Engineer: The target is a DUF4279 domain-containing protein from Burkholderiaceae.

Target sequence: MVTTHQLAHASFTIYQDVERPEFWTNYFGVEPDMQSVRGQFRTTPSGRTSKYPARIGVWSVDSKGHVQSNLLAPHLRYLVERLALPRSDLPELLKRTGAQMRFFCYWDNESGDRVPDVPDDIRTMMEAMGGTVEIDEYR

Starting minibinder sequence: MSEEEKLEYKKRRVTTELSGDLDLLLHIMGYDYKLSPSKIISKMNEEELREVLERYLDEFFKEEYKEEVEELLK

Computed backbone of the complex, before any changes:
């Protein structure tokens, strides 16, 4: 059966509370798929206000919906290109804001023999900037 | 199916269908961002999972997942 469920996808996330999300939008030149500000309620596109305030600031961009692959590499290379990574001044921004920057990787391994294909250059690039690559594996 | 089996089924569907959104939502809700969604969700009872799903609907999220989340809340 053709499934709509992808076995891999990824997002790029920044968690911090020093800068507003608009800072990162202007910095990357990319509109986020999700953003929040600590202590503020979110307003949905339909005009609804969230029931609770956000407990942490988030700025996030997704590969899902833009890449059709059951492997991680295409999703991660899409995000690297879209965000124009690496950036030489990003480590300083992360340090100044105390931000956690990461690629979050969804990896479905129902068969038990799929190995996550994070490209070595992408992992090295993220670590060099002070970020991480996190894999959430499902069996 | 036992109630425990039903809860584990719901947890699997939540984590597979909403994964990236779930990561963001749980951290917005105040869960430790150093823990993966699968670890956070795995420890939940039914009431906690229901709160997450209700918060997903209330907070935003993607309209295309609304029907799927509503089904999980049944």

Analyst: All structures here, and all effects on binding, are computed rather than measured.

Engineer: What happens to binding when the binder takes L to Y at position 24 and E to K at position 59?

Analyst: It likely goes down. The changes sit in helices 2 and 4, but neither design has a reliable placement on the target, so contacts cannot explain it. The starting design remains the current lead.

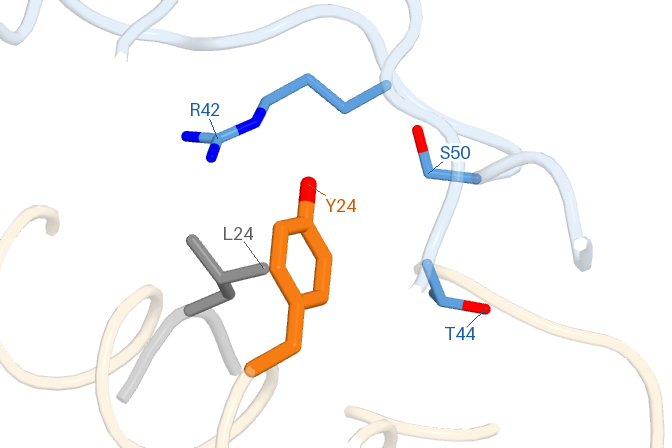
L to Y at binder position 24 near target R42, T44 and S50, with the old binder overlaid on the new pose (old side chain gray, new orange, target residues blue). Dashes in these pictures mark polar contacts in a single prediction; the text goes by what most predictions agree on, which may be fewer bonds.

Engineer: If the current lead acquires D to E at position 23 and D to N at position 58, which way does binding move?

Analyst: Probably nowhere. Lengthening an acid in helix 2 and neutralizing one in helix 4 leaves the binding mode unresolved. Neither change is kept.

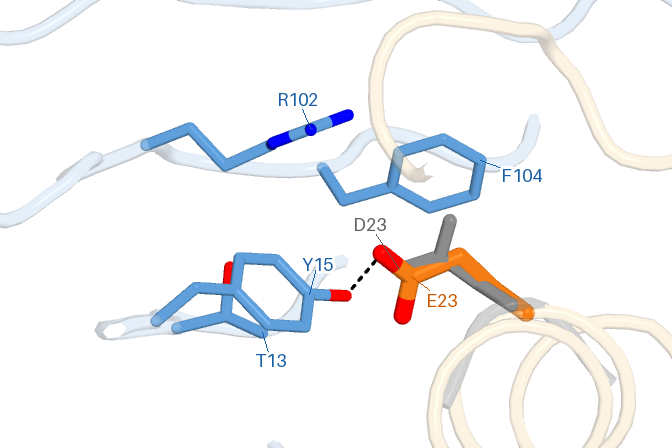
D to E at binder position 23, with target T13, Y15, R102 and F104.

Engineer: Should a candidate with T to H at position 16 and G to W at position 30 bind worse than the current lead?

Analyst: Yes, it is predicted to, and it is dropped. Helix 1 and a loop gain bulky rings, but there is no dependable interface to interpret before or after.

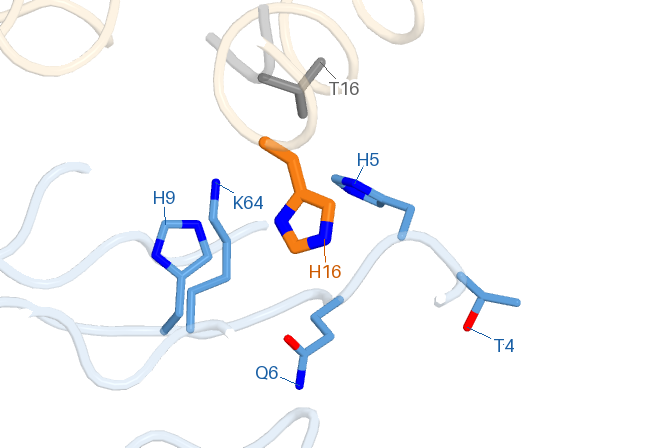
T to H at binder position 16 near target T4, H5, Q6, H9 and K64, with the old binder overlaid on the new pose.

Engineer: Is complex formation favored or disfavored by I to A at position 28 and S to D at position 38?

Analyst: Disfavored, in the prediction. Docking remains uncertain with these changes in helices 2 and 3, so the cause is unclear. The starting design stays.

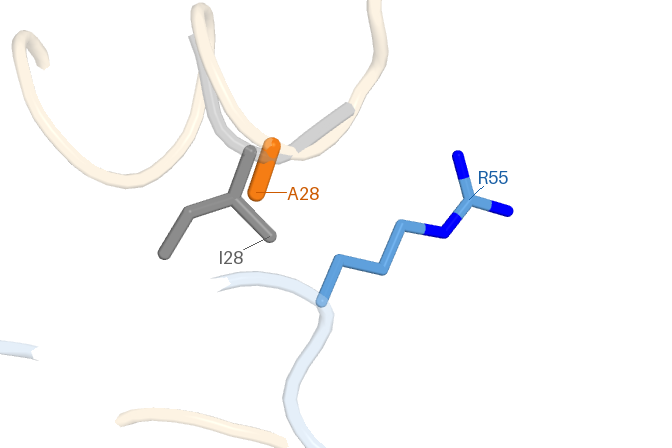
I to A at binder position 28 near target R55, with the old binder overlaid on the new pose.

Engineer: What happens to binding with D to N at position 23 and S to T at position 36?

Analyst: It likely goes up, and this becomes the current lead. A credible pose emerges: binder N23 in helix 2 rests against target F104, while loop residue T36 touches and hydrogen-bonds to target D136. A neutral amide may suit that aromatic surface better than an acid, though neither change can be credited alone.

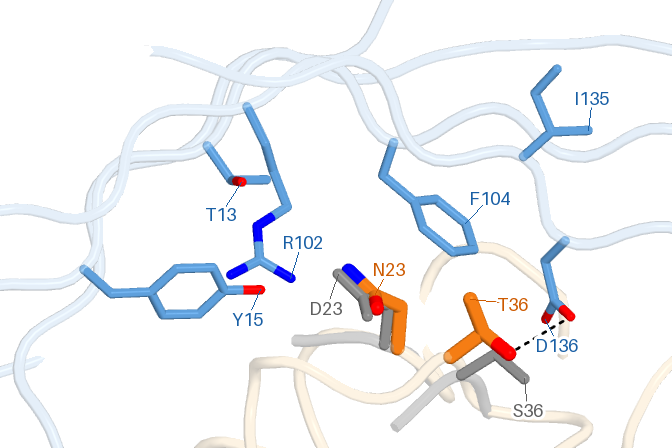
D to N at binder position 23 and S to T at position 36, with target T13, Y15, R102, F104, I135 and D136.

Engineer: Suppose the current lead acquires G to P at position 20. Where does binding go?

Analyst: Sharply downward, most likely. Binder G20 in helix 2 grazes target H9, and with proline the pose becomes unreliable. Proline's rigid ring and missing backbone NH may distort the helix. Glycine stays.

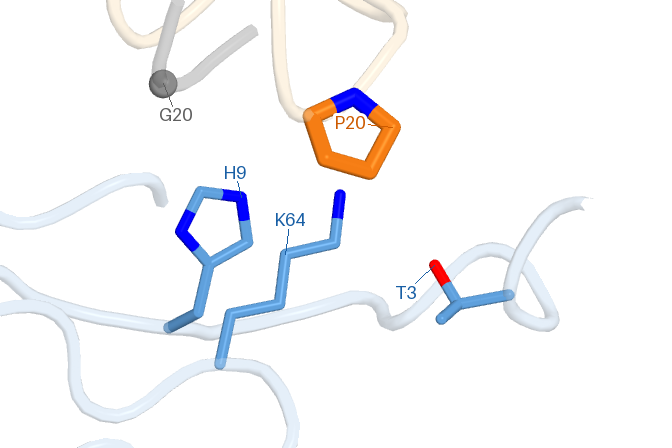
G to P at binder position 20 near target T3, H9 and K64, with the variant overlaid on the earlier pose.

Engineer: Should T to L at position 15 with F to V at position 61 weaken binding?

Analyst: No, it is expected to strengthen it, and both carry forward. In helix 1, binder L15 lies against target Y138 as threonine did, perhaps giving the ring more nonpolar surface. Loop position 61 trades packing against target M34 for light contact with P45 and S46. Their separate contributions are unknown.

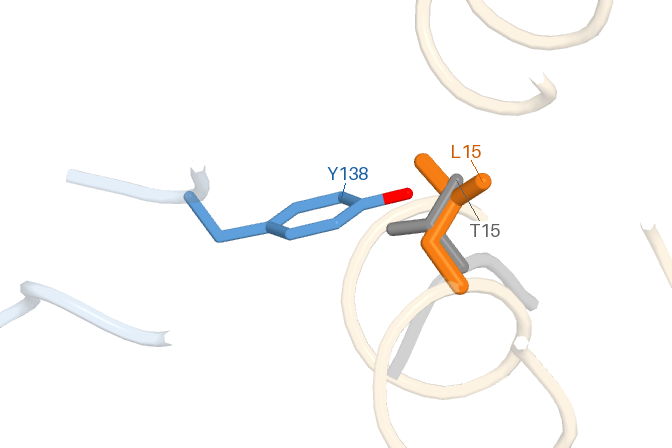
T to L at binder position 15, with target Y138.

Engineer: Do P to M at position 37 and E to R at position 59 favor or disfavor the complex?

Analyst: They strongly disfavor it in the model, and are discarded. In the current lead, P37 in helix 3 sits against target F104, while E59 forms a salt bridge with target R42 and contacts S50. The candidate has no trustworthy pose. Arginine facing arginine plausibly repels, though losing the proline may also matter.

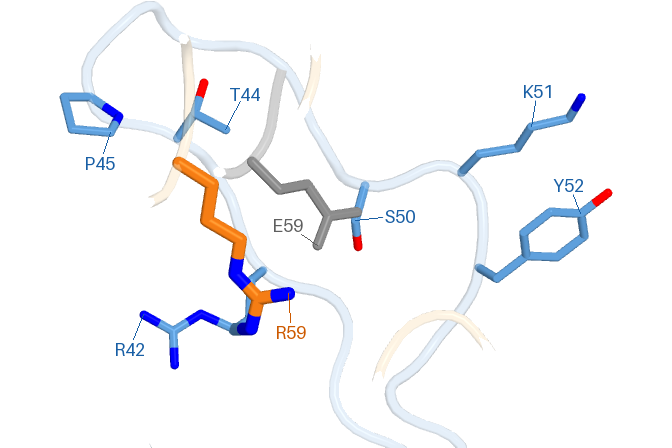
E to R at binder position 59, with target R42, T44, P45, S50, K51 and Y52.

Engineer: What does S to A at position 38 do to binding?

Analyst: It likely lowers it, so serine stays. Binder S38 in helix 3 hydrogen-bonds to target D136 through both backbone and side chain, and contacts Y138. Alanine only brushes those residues, suggesting that the hydroxyl helps anchor this helix. A new salt bridge from binder D58 to target R48 does not compensate.

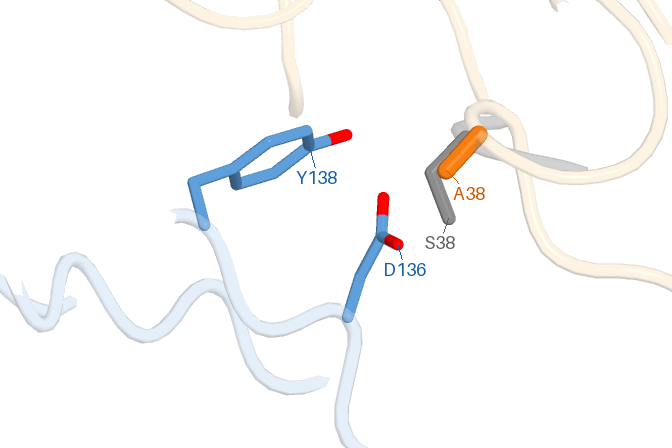
S to A at binder position 38, with target D136 and Y138.

Engineer: If the current lead takes L to I at position 24, which way does binding move?

Analyst: It probably stays flat. This helix 2 residue keeps target M34 and exchanges S60 for V58, and binder D58 again pairs with target R48. A hydrophobic side chain of equal size appears tolerated, but leucine is retained.

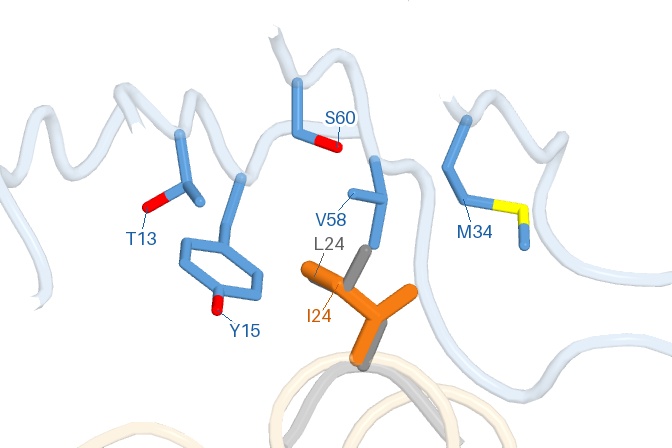
L to I at binder position 24, with target T13, Y15, M34, V58 and S60.

Engineer: Should Y to F at position 33 with E to N at position 59 bind worse than the current lead?

Analyst: Yes, by prediction, so neither is kept. At binder loop position 33, phenylalanine keeps target I56, Q100 and the backbone hydrogen bond to R102, but packs against R102 instead of Y15. Binder N59 replaces the salt bridge to target R42 with a backbone hydrogen bond and loses S50. The lost charge is a plausible cause, though not isolated here.

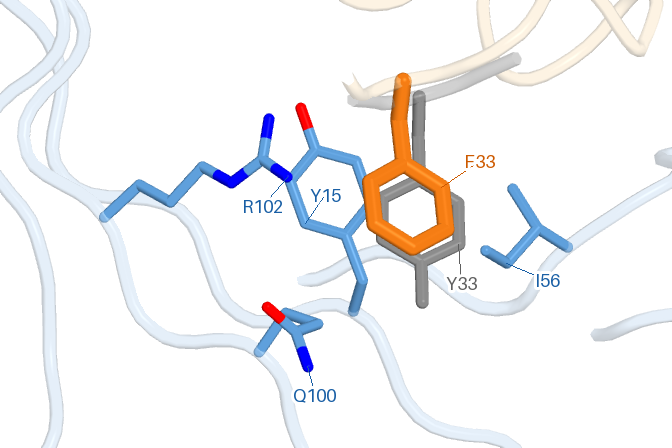
Y to F at binder position 33, with target Y15, I56, Q100 and R102.

Engineer: Is complex formation favored or disfavored by F to G at position 60 and E to I at position 68?

Analyst: Likely disfavored, and the current lead stands. Binder F60 in helix 4 leans on target M34, whereas glycine merely skims T44. Position 68 in helix 5 loses a faint contact with target M1. Binder L24 also shifts its packing, and S19 loses a hydrogen bond to target H9, so the effect may extend beyond the missing ring.

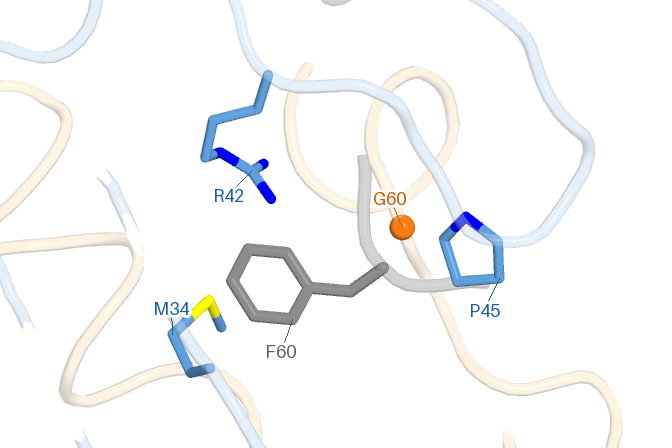
F to G at binder position 60, with target M34, R42 and P45.

Engineer: What happens to binding with H to K at position 27 and Y to E at position 65?

Analyst: It likely rises, and both join the current lead. Binder K27 in helix 2 still lies against target Y15, without histidine's hydrogen bond. Position 65 in helix 5 has no persistent target contact either way. Binder T36 gains packing against target E134, but the contacts do not clearly explain the improvement.

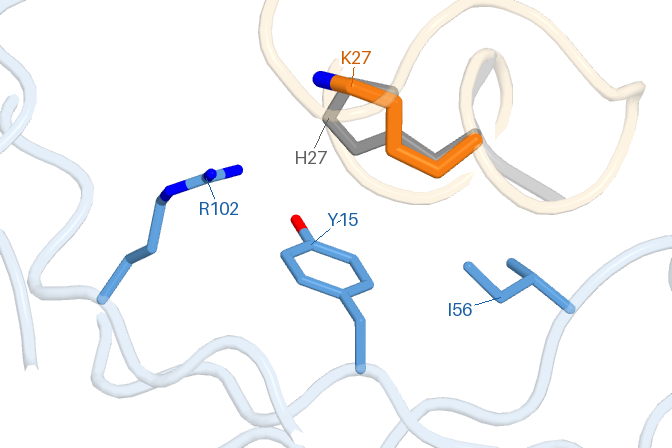
H to K at binder position 27, with target Y15, I56 and R102.

Engineer: Suppose the current lead acquires N to L at position 23 and E to N at position 59. Where does binding go?

Analyst: Far downward, most likely, so both are dropped. The binder no longer docks convincingly. Leucine cannot make the hydrogen bond that binder N23 offers target Y15, and asparagine cannot form a salt bridge with target R42. Either loss could contribute.

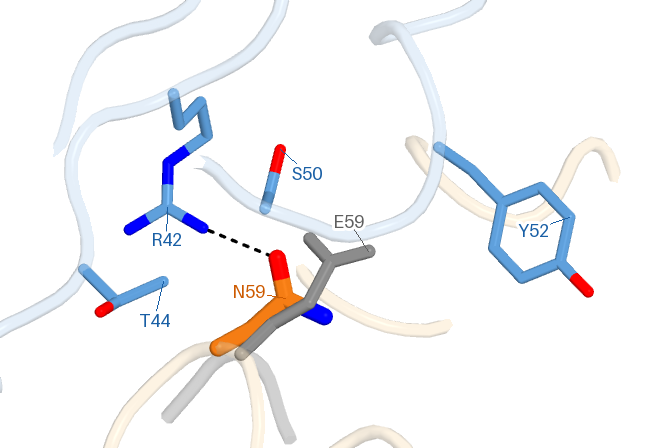
E to N at binder position 59, with target R42, T44, S50 and Y52.

Engineer: Should a candidate with only E to T at position 59 bind worse than the current lead?

Analyst: Yes, the prediction is much worse. The salt bridge to target R42 and packing against S50 give way to glancing contacts with M34, R42 and P45. Binder I28, D58 and E63 also lose contacts with target R42, K51 and S46, respectively. This single change suggests that glutamate secures a whole stretch of target loop, and it stays.

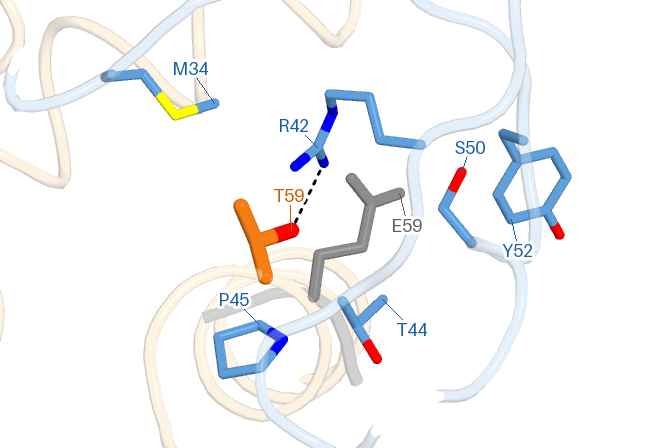
E to T at binder position 59, with target M34, R42, T44, P45, S50 and Y52.

Engineer: Do G to P at position 20 and P to A at position 37 favor or disfavor the complex?

Analyst: They are predicted to disfavor it heavily and are not kept. Binder G20 lightly touches target H9 and F104, and P37 fits against target F104 and D136; afterward, no reliable pose remains. Proline at 20 is damaging by itself, so this says little about alanine at 37.

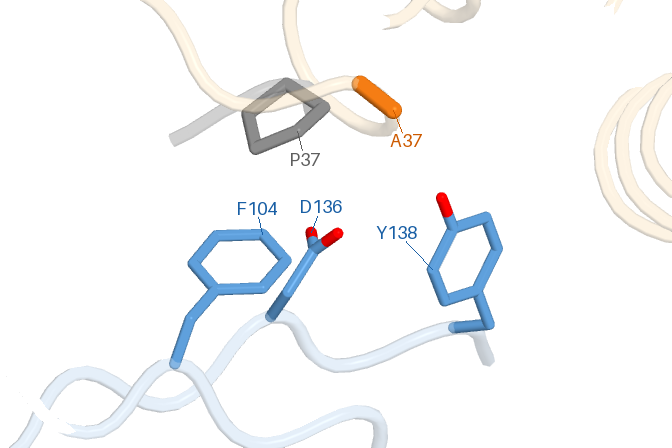
P to A at binder position 37, with target F104, D136 and Y138.

Engineer: What does S to G at position 19 do to binding?

Analyst: It likely raises it greatly, making this the current lead. This loop residue gives up its hydrogen bond to target H9 and most of its contact with Y106. However, binder T16 gains a backbone hydrogen bond to target Y106, while binder R12 moves its salt bridge from target E110 to D108 and hydrogen-bonds to the Y138 backbone. Binder Y33 loses packing against target R102. Glycine's small size or flexibility may let helix 1 settle better.

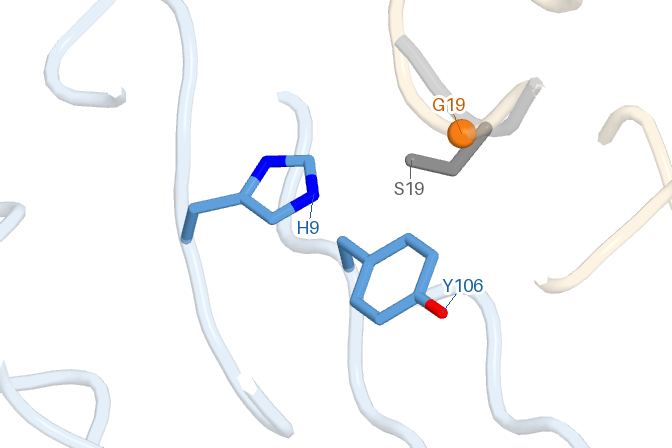
S to G at binder position 19, with target H9 and Y106.

Engineer: If the current lead takes F to G at position 60 alone, which way does binding move?

Analyst: Downward, most likely. Packing against target M34 gives way to a slight touch on P45. Binder L24 shifts from target S60 toward T13, Y15 and V58, and binder R12 loses its hydrogen bond to target Y138. The ring appears to help seat the binder, and is retained.

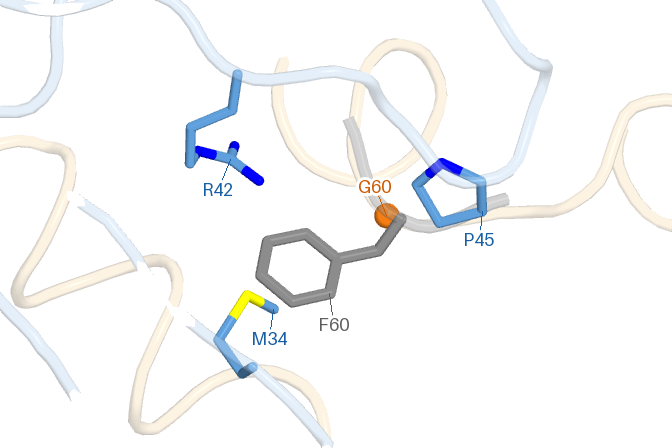
F to G at binder position 60, with target M34, R42 and P45.

Engineer: Should T to N at position 16 with L to T at position 24 bind worse than the current lead?

Analyst: Yes, far worse in the model, so neither is adopted. Binder position 16 exchanges its backbone hydrogen bond to target Y106 and packing against Y138 for contact with H5. Binder T24 keeps target M34 but loses S60. Binder R12 now packs against target Y138 but loses its hydrogen bonds to the Y138 and R139 backbone. A displaced helix 1 or thinner hydrophobic packing could be responsible.

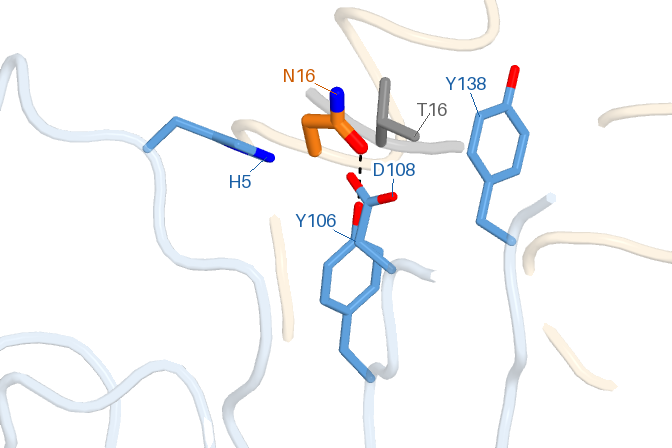
T to N at binder position 16, with target H5, Y106, D108 and Y138.

Engineer: Which design is best overall?

Analyst: The candidate that introduces G19, which also carries L15, N23, K27, T36, V61 and E65. It has a confidently modelled interface and is predicted to bind far better than the start.

Final sequence: MSEEEKLEYKKRRVLTELGGDLNLLLKIMGYDYKLTPSKIISKMNEEELREVLERYLDEFVKEEEKEEVEELLK

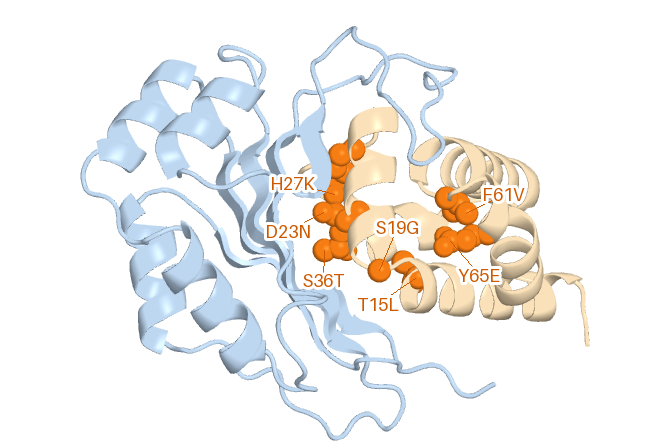
The final complex, with the target pale blue, the binder pale orange and side chains that differ from the start as orange spheres.

Engineer: What does this target want from a binder?

Analyst: Single changes give the clearest guidance. The predictions favor glutamate at binder position 59 facing target R42, serine at 38 hydrogen-bonding to target D136, and a large nonpolar side chain, here phenylalanine, at 60 against target M34. Leucine or isoleucine at 24 covers the same methionine. Glycine at 19 is strongly favored, apparently helping binder R12 and T16 engage target D108, Y106 and Y138.

Paired changes give less certain support for binder N23 against target Y15 and F104, T36 beside target D136, L15 on target Y138, and K27 on target Y15. Binder I28, Y33 and P37 add packing in the model, though their contributions are never isolated.

The predictions argue against proline at 20, removing the hydroxyl at 38 or stripping the side chain from 60, and every candidate that gives up the negative charge at 59 fares worse.